The target is a bacterial protein containing a ribosomal protein eL8/eL30/eS12/Gadd45 domain. Its binding site joins an arginine-rich helix near the N terminus to a loop and the start of a later helix, with leucines lying among charged side chains.

Target sequence: MSREQLRLLGLARRAGAVVVGTEAVRRSLRRGELGVVVLAGDCSRRVEEKVGRLARYRGVPTIVGPEAAELGRILGKGPVGSAGVKRGELARGILQSRSLDFSSTSVEER

Starting design, a helical minibinder of 68 residues: SEHKRDLRERKRMIVAAYRILNELRRRHPGNPEITARVESLMRRIKEAGDAPTLLAVLLEVEELAEAA

Predicted complex (target, then binder):
């Protein structure tokens, strides 16, 4: 994630638009509440599979973020393996600011 | 209702930004550069007419908070 994306993530936290933790993210994905998923750069393979697979199935884009310790600091928490941003202008802004190849994420979009 | 959700999110972002800016002004009493920048950003938030403009200003708020 870029510095701009991380600042938008911090704004999303302050605006109450962030869901934190693997089980909470999976629950929100099942409910169709998320516009983007952020995985820590050092998240376990188990977390990536549990969250990433569900996000792909639901058509929700996934971004690789900083390591869990830094992601946690941005979100005002201890280390965070996965987080979600609720659908809205902040989630759209994070996606518009990313430098990821569109083709690598096109399967996960609606 | 998606329009209404976007408006609620925008309002929450504005409230959060004003809290940041007031905190910065309070922590740096007597610093005219910070006070002027805080007042300018507050005015720009109020005057933002669309979501991209508002988000750009809010990113400046976060940048100022990070630097201070």
């Amino acid at each position: 994630m870029s510095r701009e994306q991380l600042r938008l993530l911090g704004l999303a936290r302050r605006a109450g638009a962030v869901v934190v933790g693997t089980e909470a993210v999976r629950r929100s994905l099942r409910r169709g509440e998320l516009g983007v998923v952020v995985l820590a750069g050092d998240c376990s393979r188990r977390v990536e599979e549990k969250v990433g697979r569900l996000a792909r199935y639901r058509g929700v884009p996934t971004i690789v973020g900083p390591e869990a310790a830094e992601l946690g600091r941005i979100l005002g928490k201890g280390p965070v393996g996965s987080a979600g941003v609720k659908r809205g202008e902040l989630a759209r802004g994070i996606l518009q600011s990313r430098s990821l190849d569109f083709s690598s994420t096109s399967v996960e979009e609606r | 209702s998606e329009h209404k959700r976007d408006l609620r999110e925008r309002k929450r972002m504005i409230v959060a930004a004003y809290r940041i800016l007031n905190e910065l002004r309070r922590r740096h009493p007597g610093n005219p550069e910070i006070t002027a920048r805080v007042e300018s950003l507050m005015r720009r938030i109020k005057e933002a007419g669309d979501a991209p403009t508002l988000l750009a200003v809010l990113l400046e708020v976060e940048e100022l908070a990070e630097a201070a």

The binder's first helix meets target Arg14, Ala15 and the stretch from Arg87 to Arg92, while its third helix lies along target Arg7, Leu8 and Leu11. All structures here come from a model, and all effects on binding are computed from them rather than measured. Each round makes one or more replacements in the incumbent, the best binder so far.

## Round 1: Glu62Gln

Glu62, in the binder's third helix, rests against target Arg7 and Leu11 and forms a salt bridge with target Arg14. For Glu62Gln, the predicted outcome is essentially unchanged affinity. Glutamine keeps the contact with target Leu11 and hydrogen-bonds to the backbone of Arg7, which may offset the lost bridge. The starting design stays.

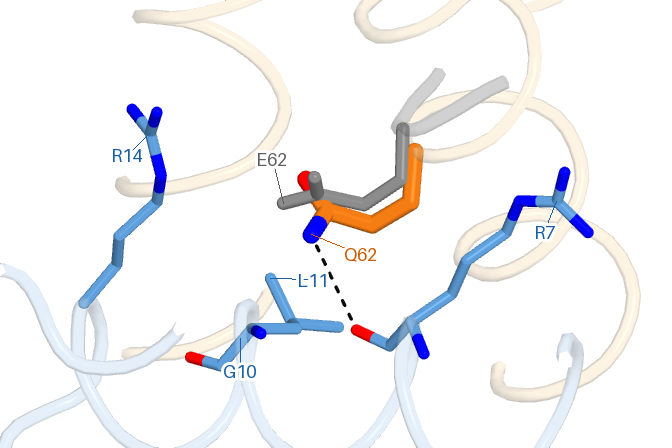
Glu62Gln, with the old side chain gray and the new one orange, beside target Arg7, Gly10, Leu11 and Arg14 in blue. Dashes in these pictures mark polar contacts in a single prediction; the text counts only contacts that most of the models share.

## Round 2: Glu9Gln

Glu9, in the binder's first helix, touches target Gly88 and Leu90 and hydrogen-bonds to the backbone of Glu89 and Leu90, close to Glu89's negative charge. As I read the prediction, Glu9Gln is a non-event for binding, and it is not kept. Glutamine instead meets target Ala17 and bonds to the backbone of Arg87, apparently an even exchange.

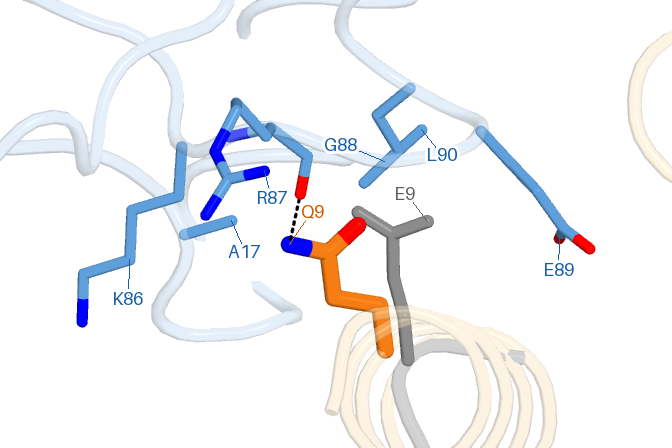
Glu9Gln beside target Ala17 and Lys86 through Leu90.

## Round 3: Glu62Met

Methionine replaces binder Glu62, the neighbour of target Arg7 and Leu11 and the salt-bridge partner of Arg14. With Glu62Met, the modelled complex seems far more tightly bound, and this design becomes the incumbent.

Methionine lies against target Arg7, Gly10 and Leu11, and binder Glu9 gains contact with target Glu89. Since glutamine also removes the charge but brings no benefit, the likely cause is nonpolar fit: a flexible, hydrophobic chain can cover the leucine and reach the space over a glycine, which has no side chain.

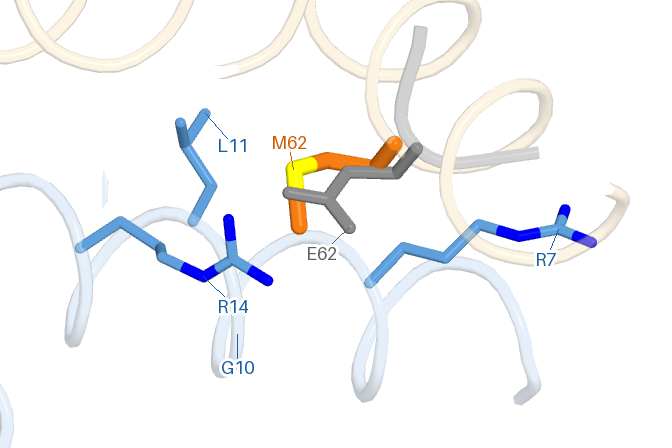
Glu62Met beside target Arg7, Gly10, Leu11 and Arg14.

## Round 4: Glu9Gln, Ala51Gly and Leu59Ala

Binder Glu9 bonds to the backbone of target Glu89 and Leu90, binder Ala51 grazes target Glu89, and binder Leu59 contacts target Arg7 and Leu8. For the three replacements together, the predicted outcome is no real change in affinity, so the incumbent stands. Gln9 keeps both backbone bonds and adds one to target Arg87, which also pairs with binder Glu2. Gly51 and Ala59 only brush the target, so polar gains may balance lost packing.

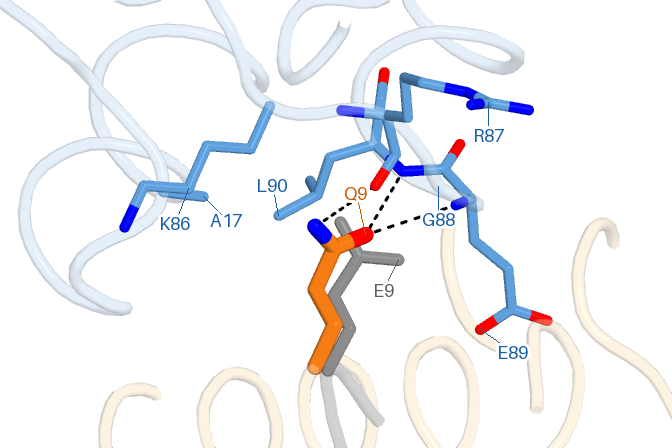
Glu9Gln with target Ala17 and Lys86 through Leu90.

## Round 5: Met13Val, Ala51Gly and Leu58Gly

Three binder residues shrink: Met13, which touches target Leu90; Ala51, which skims target Glu89; and Leu58, which leans on target Leu11. I read this combination as a large predicted gain for binding, and all three replacements are carried forward.

Val13 reaches both target leucines, while the new glycines make only glancing contact. Binder Leu55 now settles against target Glu89 and Leu90. Less bulk may let the helices seat more closely, although no single replacement can be given the credit.

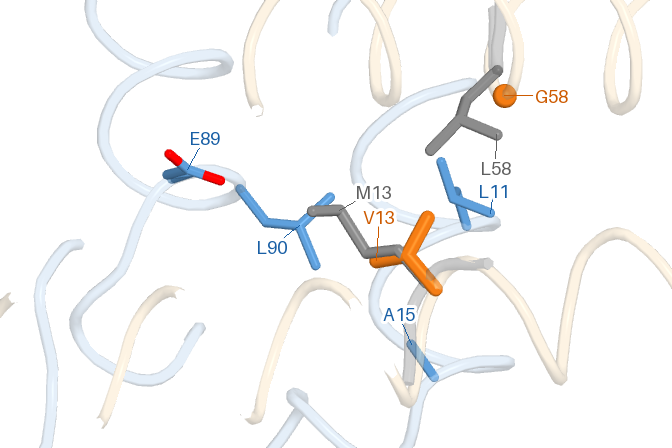
Met13Val and Leu58Gly beside target Leu11, Ala15, Glu89 and Leu90.

## Round 6: Glu63Gln

Glu63, in the binder's third helix, lies against target Arg7. With Glu63Gln, the modelled complex seems about as tightly bound, and the incumbent remains. The similarly shaped glutamine preserves the contact, suggesting that charge matters little here.

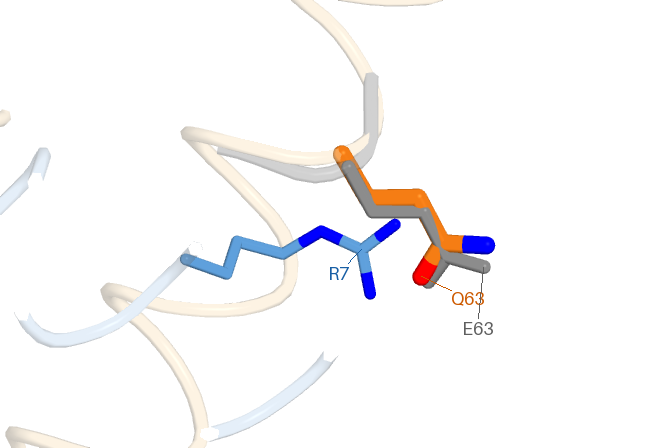
Glu63Gln beside target Arg7.

## Round 7: Glu2Arg, Glu9Gln and Ile45Thr

In the binder, Glu2 pairs with target Arg92, Glu9 holds the target backbone, and Ile45 in the second helix has no lasting target contact. The predicted outcome for this set is similar affinity, and none of it is retained.

Arg2 lies against the like-charged target Arg92 and bonds to the backbone of target Glu108. Gln9 bonds to the backbone of target Arg87, Glu89 and Leu90, while Thr45 stays out of the interface. The added hydrogen bonds may compensate for the lost salt bridge.

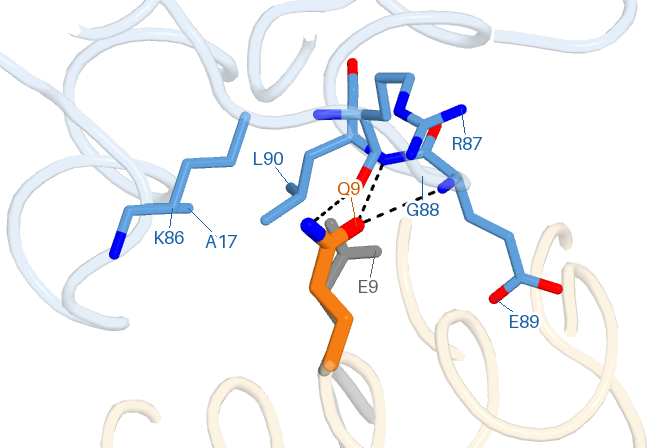
Glu9Gln near target Ala17 and Lys86 through Leu90.

## Round 8: Glu9Lys, Arg10Met and Glu66Asn

Alongside the backbone-binding Glu9, this round changes two salt-bridge partners: binder Arg10, paired with target Glu89, and binder Glu66, paired with target Arg7. To my eye, the prediction is a large loss for binding, and the set is discarded.

Lys9 finds no stable contact, Met10 touches target Glu89 without pairing charges, and Asn66 scarcely reaches target Arg7. Lysine cannot accept hydrogen bonds from backbone amides, which may contribute, but its effect cannot be separated from the loss of both bridges.

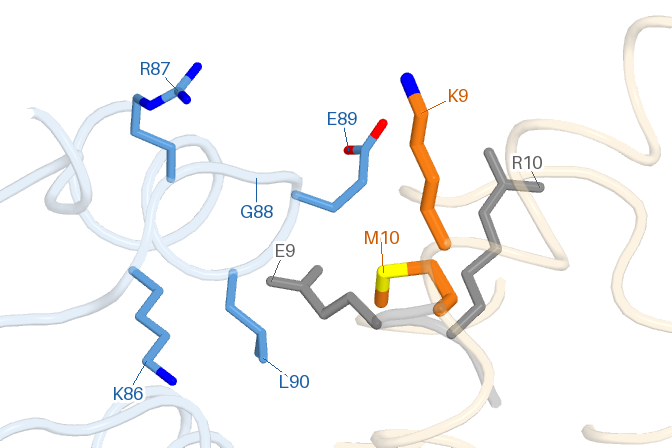
Glu9Lys and Arg10Met beside target Lys86 through Leu90.

## Round 9: Glu9Phe

An aromatic ring replaces binder Glu9, which sits against target Gly88, Glu89 and Leu90. With Glu9Phe, the modelled complex seems more loosely bound, so glutamate stays.

The ring lies instead on target Ala17 and Lys86, while binder Asp6 picks up a bond to the backbone of target Glu89. The first turn of a helix, here target Glu89 and Leu90, typically exposes amides that favor a hydrogen-bond acceptor. A bulky ring that makes no backbone bond probably suits this spot poorly.

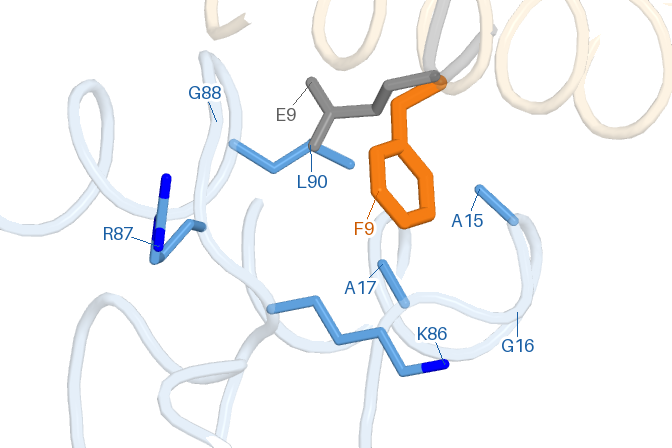
Glu9Phe near target Ala17, Lys86, Gly88 and Leu90.

## Round 10: Arg12Ile

Arg12, in the binder's first helix, rests on target Ala15, near the like-charged target Lys86. For Arg12Ile, the predicted outcome is a large loss of affinity, and the incumbent holds.

Isoleucine only grazes target Ala15 and Ala17. Binder Asp6 loses its contact with target Glu89 and its bridge to target Arg92, which now pairs with binder Glu9. Arginine's reach may help position the whole helix, outweighing any repulsion from the lysine.

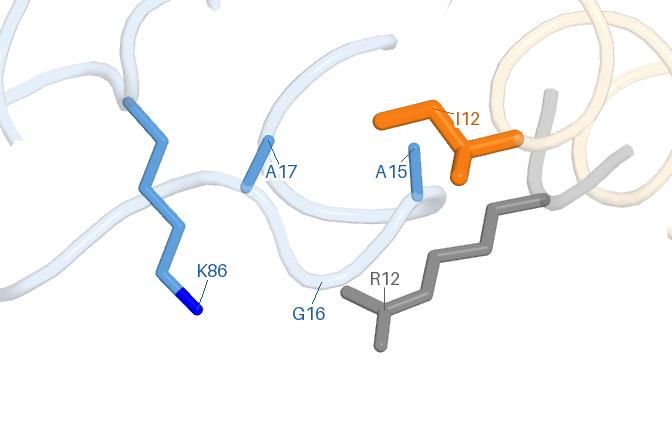
Arg12Ile beside target Ala15, Gly16, Ala17 and Lys86.

## Round 11: Glu9Ile, Gly58Arg and Leu59Phe

In the binder, Glu9 bonds to the target backbone, Gly58 skims target Leu11, and Leu59 meets target Arg7 and Leu8. As I see it, replacing them this way is a large predicted loss for binding, and the variant is dropped. The model cannot place it reliably, so no contacts explain the result. Crowding along the third helix and lost hydrogen bonding at position 9 are both plausible.

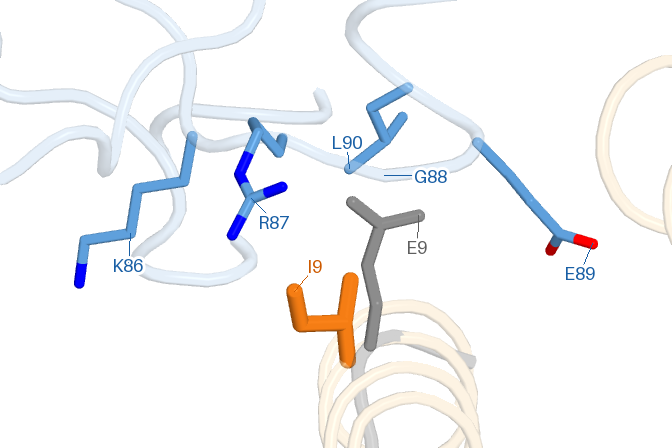
Glu9Ile, with the variant laid onto the earlier design's pose, beside target Lys86 through Leu90.

## Round 12: Arg5Asn

Arg5, in the binder's first helix, touches target Arg87 despite their shared positive charge. With Arg5Asn, the computed complex seems just as tightly bound, leaving the incumbent in place. Asparagine trades that contact for a bond to the same residue's backbone, so the repulsion is probably a minor burden.

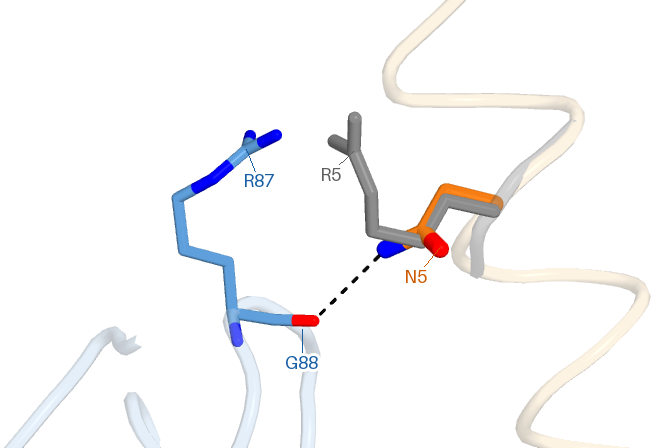
Arg5Asn beside target Arg87 and Gly88.

## Round 13: Ile20Glu

Ile20, further along the binder's first helix, leans on target Arg14. The predicted outcome for Ile20Glu is no appreciable change in affinity, and isoleucine stays. Glutamate forms a salt bridge with target Arg14, which binder Met62 now also touches. The bridge may merely repay the cost of lost nonpolar contact and of drawing charges out of water.

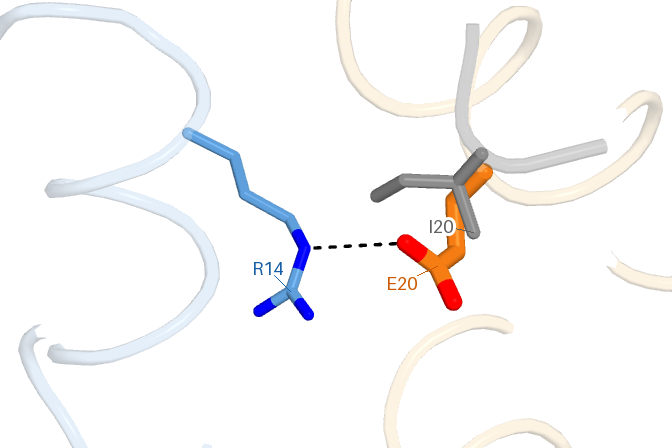
Ile20Glu beside target Arg14.

## Round 14: Leu55Ile

Leu55, in the binder's third helix, contacts target Glu89 and Leu90. I take Leu55Ile to be neutral for predicted binding, and it is not adopted. Isoleucine keeps both contacts, although binder Glu66 no longer nestles against target Arg7. Either aliphatic shape appears adequate.

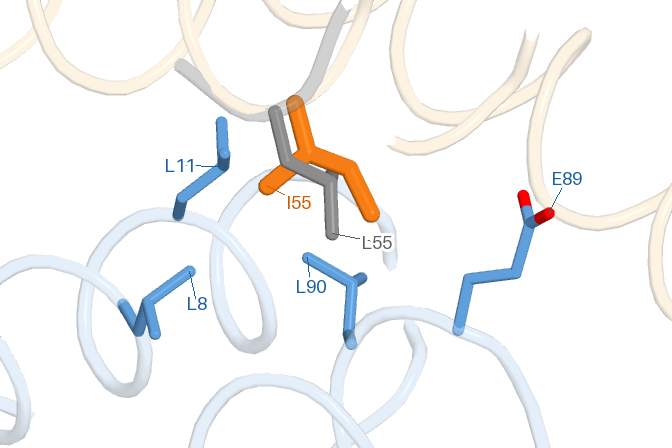
Leu55Ile beside target Leu8, Leu11, Glu89 and Leu90.

## Round 15: Glu9Thr, Arg12Trp and Leu55His

Binder Glu9 and Leu55 both engage target Glu89 and Leu90, while binder Arg12 covers target Ala15. With these three replacements, the modelled complex seems far more loosely bound, and the incumbent is unchanged.

Thr9 touches target Leu90 but makes no backbone bonds. Trp12 spreads over target Ala15, Ala17 and Lys86, and His55 meets target Leu8, Glu89 and Leu90. The missing bonds, the missing arginine or a polar ring among leucines could each be responsible.

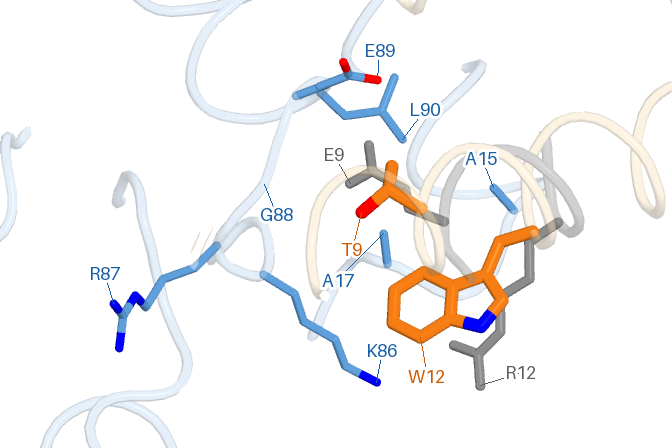
Glu9Thr and Arg12Trp beside target Ala15, Ala17 and Lys86 through Leu90.

## Round 16: Glu9Tyr

Tyrosine replaces binder Glu9, the backbone partner of target Glu89 and Leu90. The predicted outcome is a loss of affinity, so glutamate is retained. Like phenylalanine, tyrosine lies against target Ala17 and Lys86, and binder Asp6 bonds to the backbone of target Glu89. The hydroxyl restores no backbone bond, suggesting that polarity needs suitable size and geometry here.

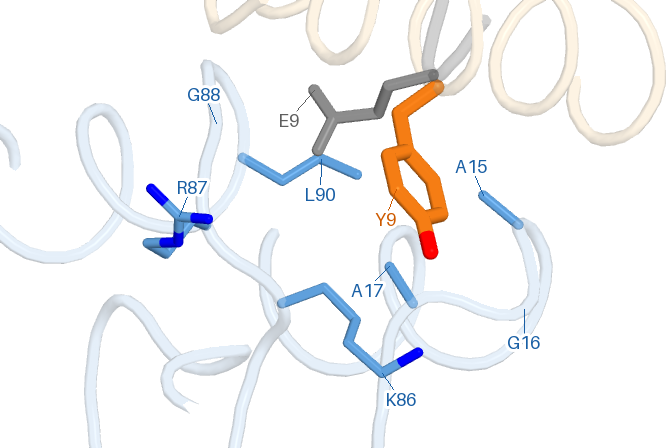
Glu9Tyr near target Ala17, Lys86, Gly88 and Leu90.

## Round 17: Glu2Pro

Glu2, at the start of the binder's first helix, forms a salt bridge with target Arg92. On my reading, Glu2Pro makes little difference to predicted binding, and it is not kept. Proline has no persistent target contact. The bridge may be dispensable because binder Asp6 also pairs with that arginine.

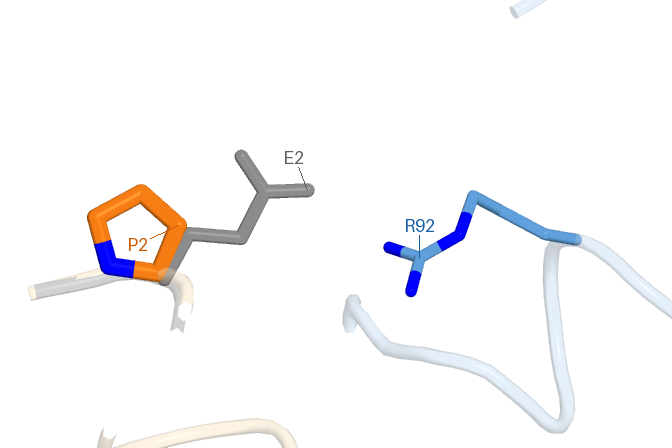
Glu2Pro beside target Arg92.

## The final design

The best design is the incumbent from round 5, carrying Met13Val, Ala51Gly, Leu58Gly and Glu62Met. It is predicted to bind far better than the starting design, and its interface is modelled with confidence.

Final sequence: SEHKRDLRERKRVIVAAYRILNELRRRHPGNPEITARVESLMRRIKEAGDGPTLLAVGLEVMELAEAA

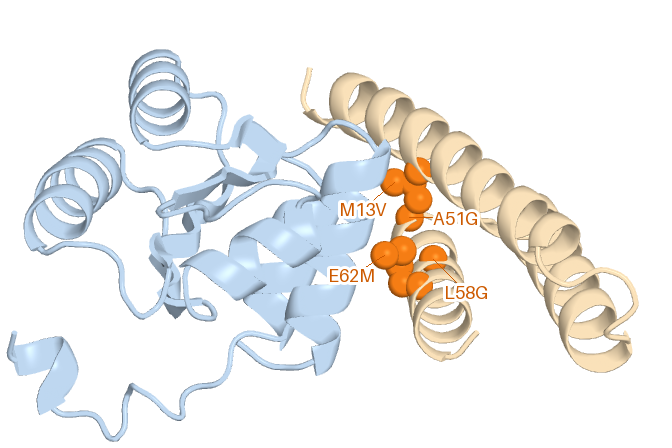
The final complex, with the target pale blue, the binder pale orange and the side chains that differ from the start as orange spheres.

## What the target wants

The predictions favor a compact nonpolar surface over target Gly10, Leu11 and Leu90. Methionine at binder position 62 is the one individually demonstrated gain. Valine at 13 with glycines at 51 and 58 is favored as a set, and position 55 accepts leucine or isoleucine.

Around this surface, the predictions favor glutamate or glutamine at binder position 9, able to hydrogen-bond to the target backbone between Arg87 and Leu90, and arginine at 12, reaching over target Ala15. The salt bridges of binder Arg10 and Glu66 are prudent to keep, although neither is tested alone. Positions 2, 5, 20 and 63 tolerate the charge changes tried.

The clearest things to avoid are aromatic rings at binder position 9 and isoleucine at 12. Lysine, isoleucine or threonine at 9, tryptophan at 12, histidine at 55 and added bulk at 58 and 59 also deserve caution, though their predicted losses arise only in combinations.